Target, a DUF4242 domain-containing protein from Ignavibacteria (possibly one domain of it): MFISVKHDISNPQEFWSIAEKAIPNLPAGVKLHSSFPTSDMGTAFCLWEVESLDGFKDYLESATGHVSKNNYYVIDEKVAIGLPK

Starting design, a 93-residue minibinder: SEERYRGMSAEELYQAIKELASRIMSGAASPEEMYPVMRAYLDVRGDEKSPEELRRKAANIREYVDRMNGELRESPLAMIVAHESYADALEKQ

The target site combines a helical face bearing G55, D58, Y59, E61, S62 and A63 with the following G65–V67 loop, the region around N11 and the stretch from K21 to V30. Binder helices 1 and 2 initially lie near the G65–V67 loop, while helices 3 and 4 cover the helical face. All structures and binding changes described here are computational predictions, not experimental observations. Substitutions are in the binder, and each mutant is compared with the template, the best design up to that point.

## Mutant 1

With Y14F, K57A, M68V and P76F, predicted affinity is higher. In binder helix 4, P76 only grazes target S62, whereas F76 lies against target Y59, S62 and A63. The added aromatic surface may outweigh the losses, though no substitution is isolated. Binder F14 still touches target H66 but cannot hydrogen-bond to the S62 backbone, A57 gives up a salt bridge to target D58, and V68 hardly reaches target Y59. This mutant becomes the template.

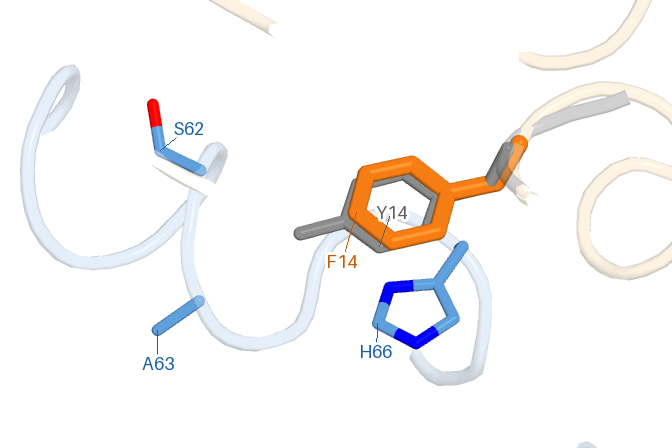
Y14F near target S62, A63 and H66, with the old side chain gray, the new one orange and target residues blue. Each close-up shows one of several predicted models, with close polar atoms joined by dashes; the text counts only contacts that most of the models share.

## Mutant 2

E11M, L72N and F76W make a far poorer predicted binder. No reliable binding mode emerges. In the template, helix 1 residue E11 hydrogen-bonds to target N11, a role methionine fills poorly, and helix 4 residue L72 offers target A63 a nonpolar surface that asparagine lacks.

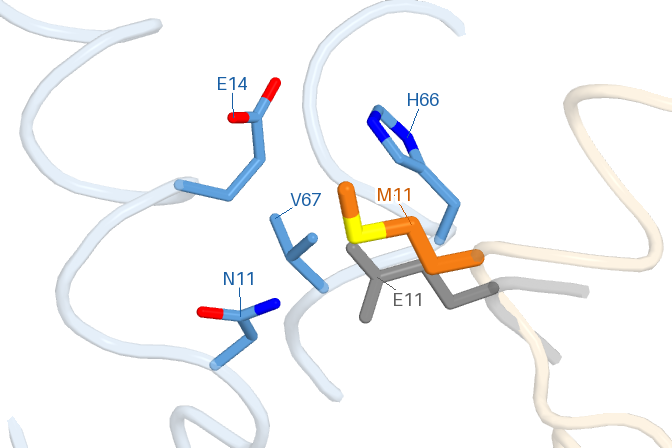
E11M near target N11, E14, H66 and V67.

## Mutant 3

The mutant carrying F14I, I61M and F76W comes out far behind in the prediction. Its placement is uncertain. Isoleucine removes the helix 1 ring that meets target H66, and methionine alters the helix 3 side chain resting on target S62. F76W is shared with mutant 2, so tryptophan may fit poorly against the target helix.

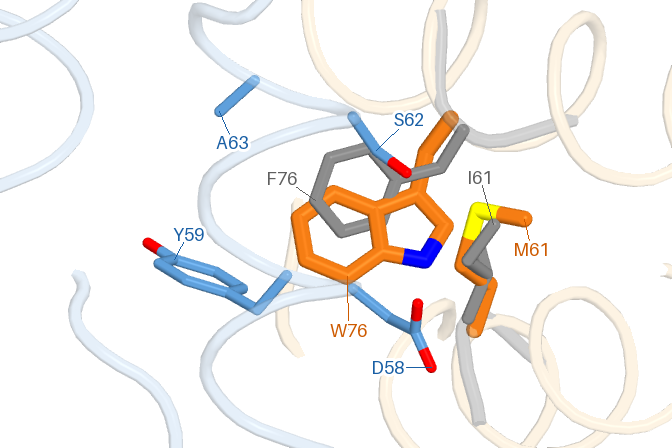
F76W and I61M, overlaid on the template pose, near target D58, Y59, S62 and A63.

## Mutant 4

F14Y, I61N and R67I give much lower predicted affinity. The model cannot dock this mutant convincingly. Tyrosine at binder position 14 was compatible with the starting pose, so suspicion falls more on the polar N61 beside target S62 or the loss of the loop arginine that leans on target P27.

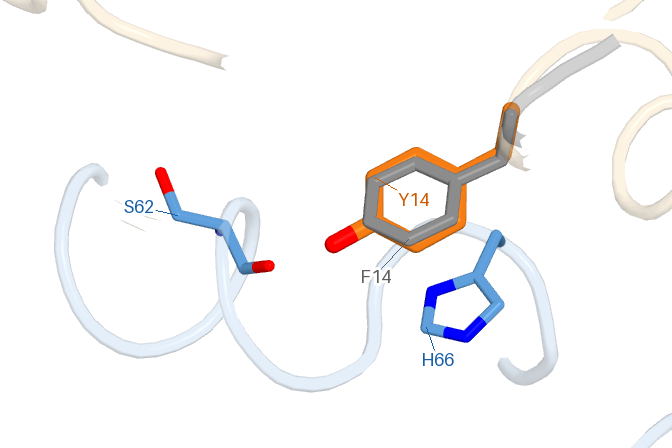
F14Y, overlaid on the template pose, near target S62 and H66.

## Mutant 5

The modelled interface deteriorates sharply with E11S, F14L and V68L. The binder shifts: its S11 hydrogen-bonds to the target G65 backbone instead of N11, L14 moves from target H66 to G65, and L68 finds no lasting partner. Binder Y41 also loses target H66. The smaller helix 1 side chains may no longer hold the target loop in register.

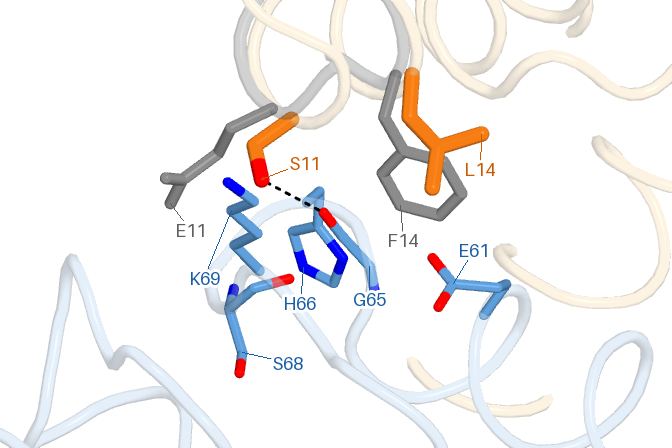
E11S and F14L, with the template overlaid on the new pose, near target E61, G65 and H66.

## Mutant 6

Combining R6A, E11S, R56E and F76H lowers predicted affinity greatly. Binder position 6 stays clear of the target. S11 trades target N11 and V67 for a hydrogen bond to the H66 backbone, and E56 puts an acid near target D58. H76 touches the same target residues as phenylalanine but is more polar, so it may be costlier to bury.

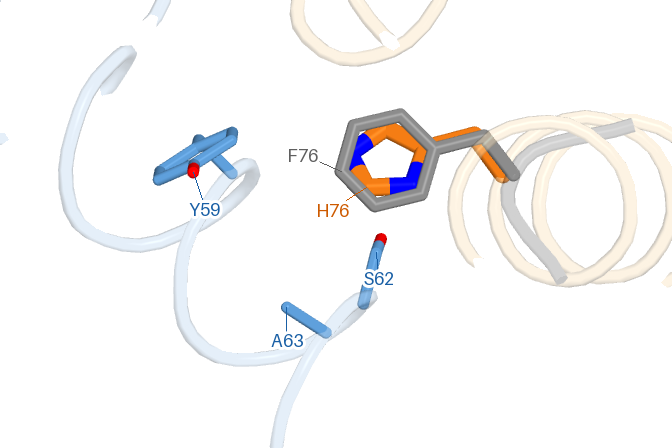
F76H near target Y59, S62 and A63.

## Mutant 7

A10I, R45K and N60S yield a much poorer predicted binder. No dependable pose is found. In the template, A10 touches target H66, helix 2 residue R45 forms a salt bridge with target E61, and helix 3 residue N60 hydrogen-bonds to target D58. Isoleucine may crowd the first contact, while the shorter lysine and serine may not reach their partners.

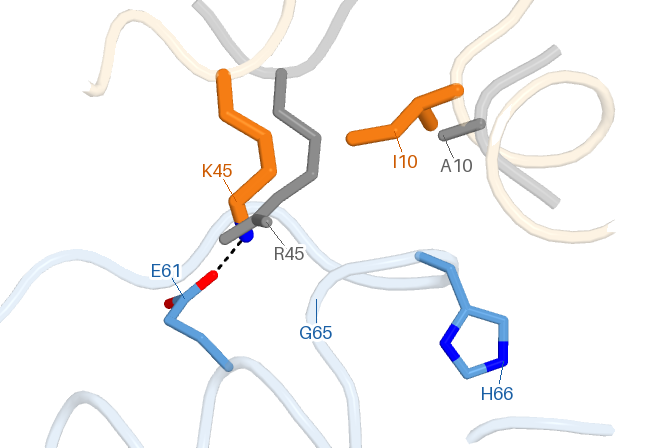
R45K and A10I near target E61, G65 and H66.

## Mutant 8

With A10R, Y64W and S75R, the design falls far behind in the prediction. The complex is poorly defined, but every substitution adds bulk near the target. Binder Y64 in helix 3 sits among target P27, G55 and Y59, where tryptophan may not fit, and arginines replace small residues beside target H66 and S62.

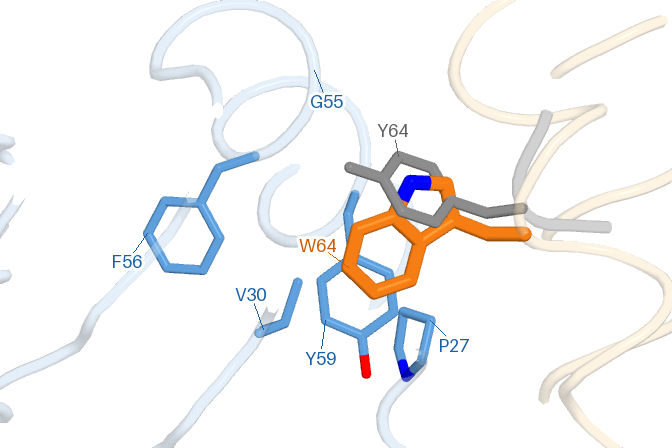
Y64W near target P27, V30, G55, F56 and Y59.

## Mutant 9

Predicted affinity is much lower for A10I, R67H and L72F. The model settles on no trustworthy arrangement. Binder position 10 again gains a branched side chain beside target H66, the arginine on target P27 is replaced, and a rigid ring succeeds the leucine on target A63. Crowding is plausible but unconfirmed.

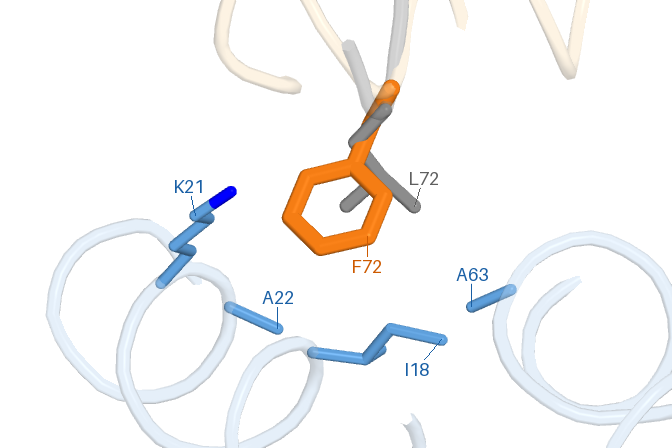
L72F near target I18, K21, A22 and A63.

## Mutant 10

Y41V, V68A and F76Y cause the modelled interface to deteriorate markedly. In helix 2, Y41 rests on target H66 and hydrogen-bonds to its backbone; valine does neither, probably a major cost. Binder A68 loses its faint touch on target Y59, and Y76 keeps target Y59 and A63 but not S62. New contacts elsewhere, including binder L72 with target A22, do not compensate.

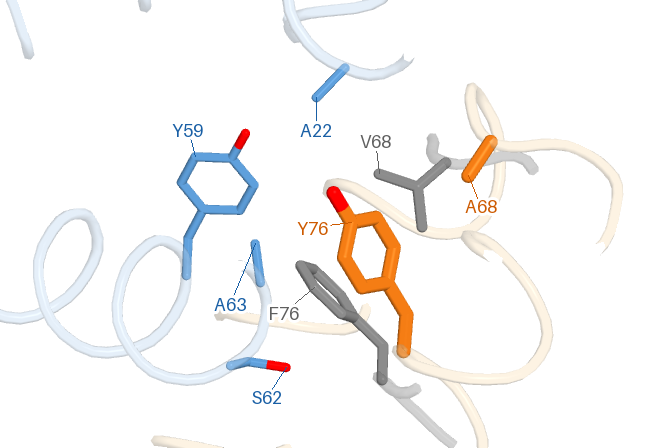
F76Y and V68A near target A22, Y59, S62 and A63.

## Mutant 11

The R45G, I61H and S75Q mutant is a far poorer predicted binder. Its docking is unresolved. Glycine cannot form the salt bridge to target E61 and may loosen binder helix 2, while histidine and glutamine bring larger polar groups close to target S62.

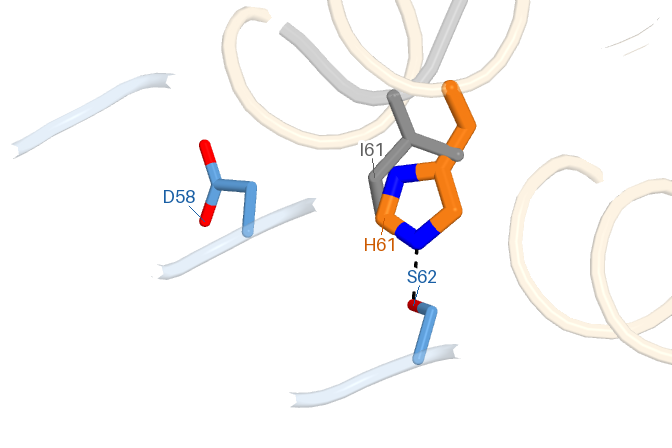
I61H near target D58 and S62.

## Mutant 12

E11H, R56N and R67W come out well behind in the prediction. Binder H11 hydrogen-bonds to target E14 instead of N11, and binder Y41 loses target H66. N56 remains peripheral, while W67 covers target P27 and A28. That extra packing apparently cannot offset the disturbance around the target loop.

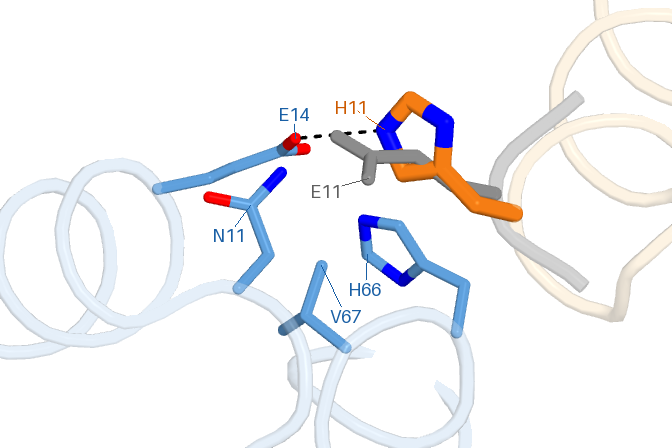
E11H near target N11, E14, H66 and V67.

## Mutant 13

A10N, E11Y and F14Q sharply reduce predicted affinity. No credible pose results. Together they remake the helix 1 surface facing target N11, H66 and V67, exchanging the nonpolar neighbours of H66 for amides and the hydrogen-bonding carboxylate for a bulky ring.

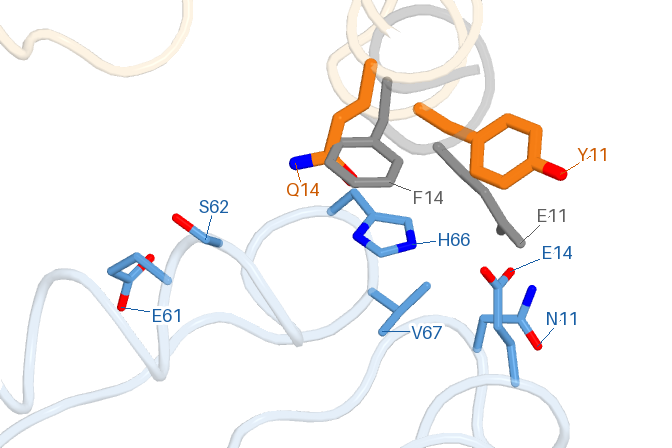
E11Y and F14Q near target N11, E14, H66 and V67.

## Mutant 14

Under R56A, I61V and R67Q, the modelled interface deteriorates severely. The binder repositions, with V61 touching target P24 instead of S62, A56 and Q67 making no persistent contact, and Y41 leaving target H66. The contacts do not reveal which substitution drives the shift.

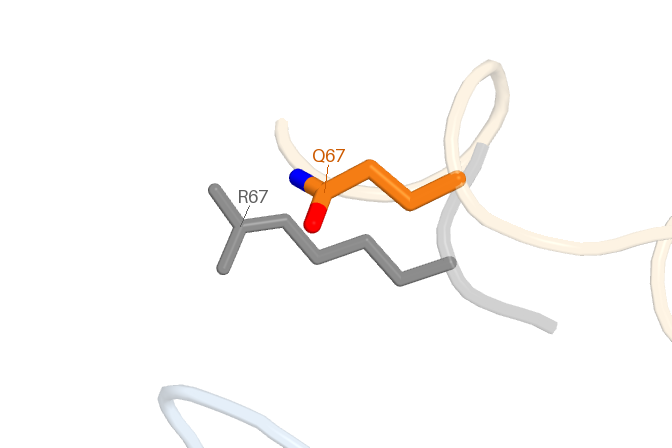
R67Q, with the template overlaid on the new pose and no target residue close enough to draw.

## Mutant 15

A10I, E11R and A57Q produce a much poorer predicted binder. As with the earlier A10I mutants, the pose is indeterminate. Arginine also reverses the charge facing target N11 and cannot accept a hydrogen bond as glutamate does. The effect of glutamine near target D58 cannot be separated from these.

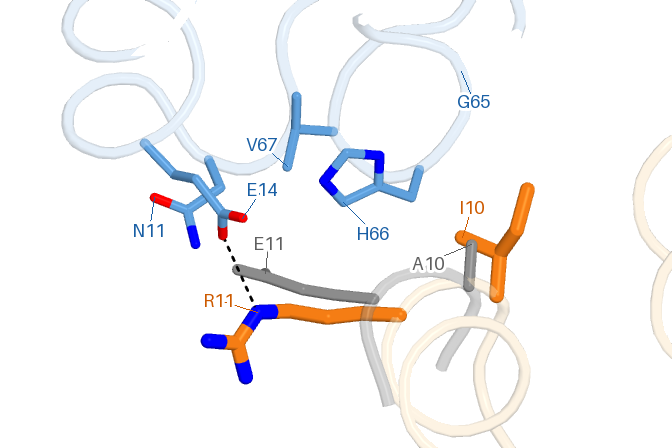
E11R and A10I near target N11, E14, G65, H66 and V67.

## Mutant 16

For E11L, A57V and F76L, predicted affinity is lower, though the drop is more moderate. Binder L11 loses the hydrogen bond to target N11 and only skims its neighbours. L76 retains target Y59 and S62 but not A63. New packing of binder V57 on target D58 and L72 on target A22 may soften these losses.

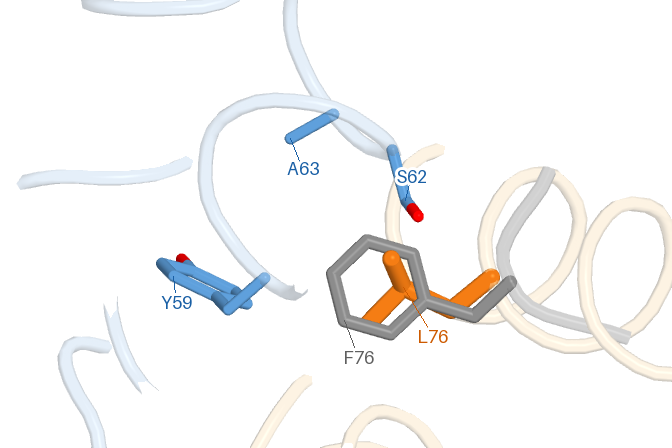
F76L near target Y59, S62 and A63.

## Mutant 17

A10P, Q15E and G70D come out ahead in the prediction. Binder P10 keeps alanine's contact with target H66, neither E15 nor D70 engages the target steadily, and binder I61 moves from target S62 to D58. The contacts do not explain the gain. Proline early in helix 1 and aspartate early in helix 4 might stabilize the binder's own shape. This mutant becomes the template.

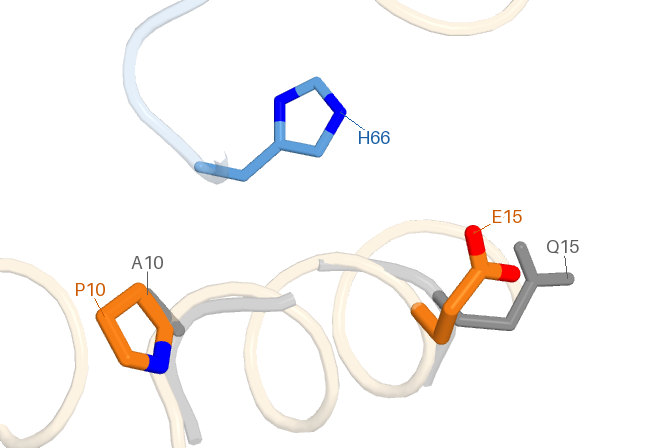
A10P and Q15E near target H66.

## Final design and target preferences

The best design is mutant 17, which carries A10P, Y14F, Q15E, K57A, M68V, G70D and P76F. It is a far better predicted binder than the starting design, with a confidently modelled interface.

Final sequence: SEERYRGMSPEELFEAIKELASRIMSGAASPEEMYPVMRAYLDVRGDEKSPEELRRAAANIREYVDRVNDELRESFLAMIVAHESYADALEKQ

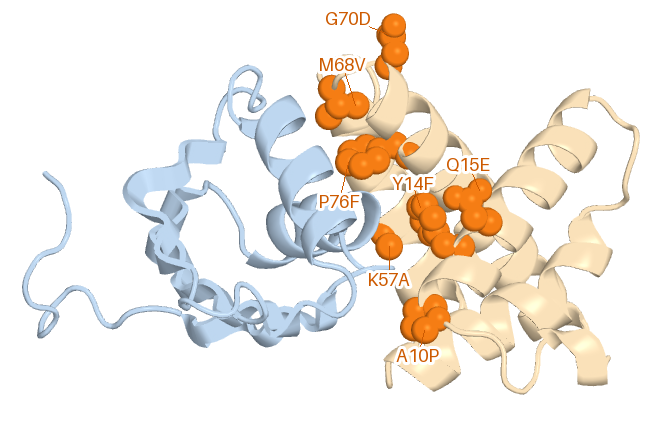
The final complex, with the target pale blue, the binder pale orange and side chains that differ from the start as orange spheres.

Because substitutions were always combined, single-position preferences remain inferences. Around target H66, the predictions favor a compact binder residue at position 10 (proline or alanine), phenylalanine at 14, and Y41 to pack and bond to the backbone. Glutamate at binder position 11 supplies the hydrogen bond to target N11, and every mutant replacing it falls behind.

Along the target helix, the predictions favor polar partners for the acids: binder R45 for target E61 and N60 for target D58. The packing comes from binder Y64 against target P27, V30, G55 and Y59, and F76 against target Y59, S62 and A63, supported by the nonpolar I61, L72 and M79. Binder E71 adds a salt bridge to target K21, though it lies near the like-charged target E14.

The predictions argue against bulky residues at binder position 10, against tryptophan, tyrosine, histidine or leucine in place of F76, and against replacing I61 or R67. Above all, they disfavor gaining contacts elsewhere at the expense of those with target N11 and H66.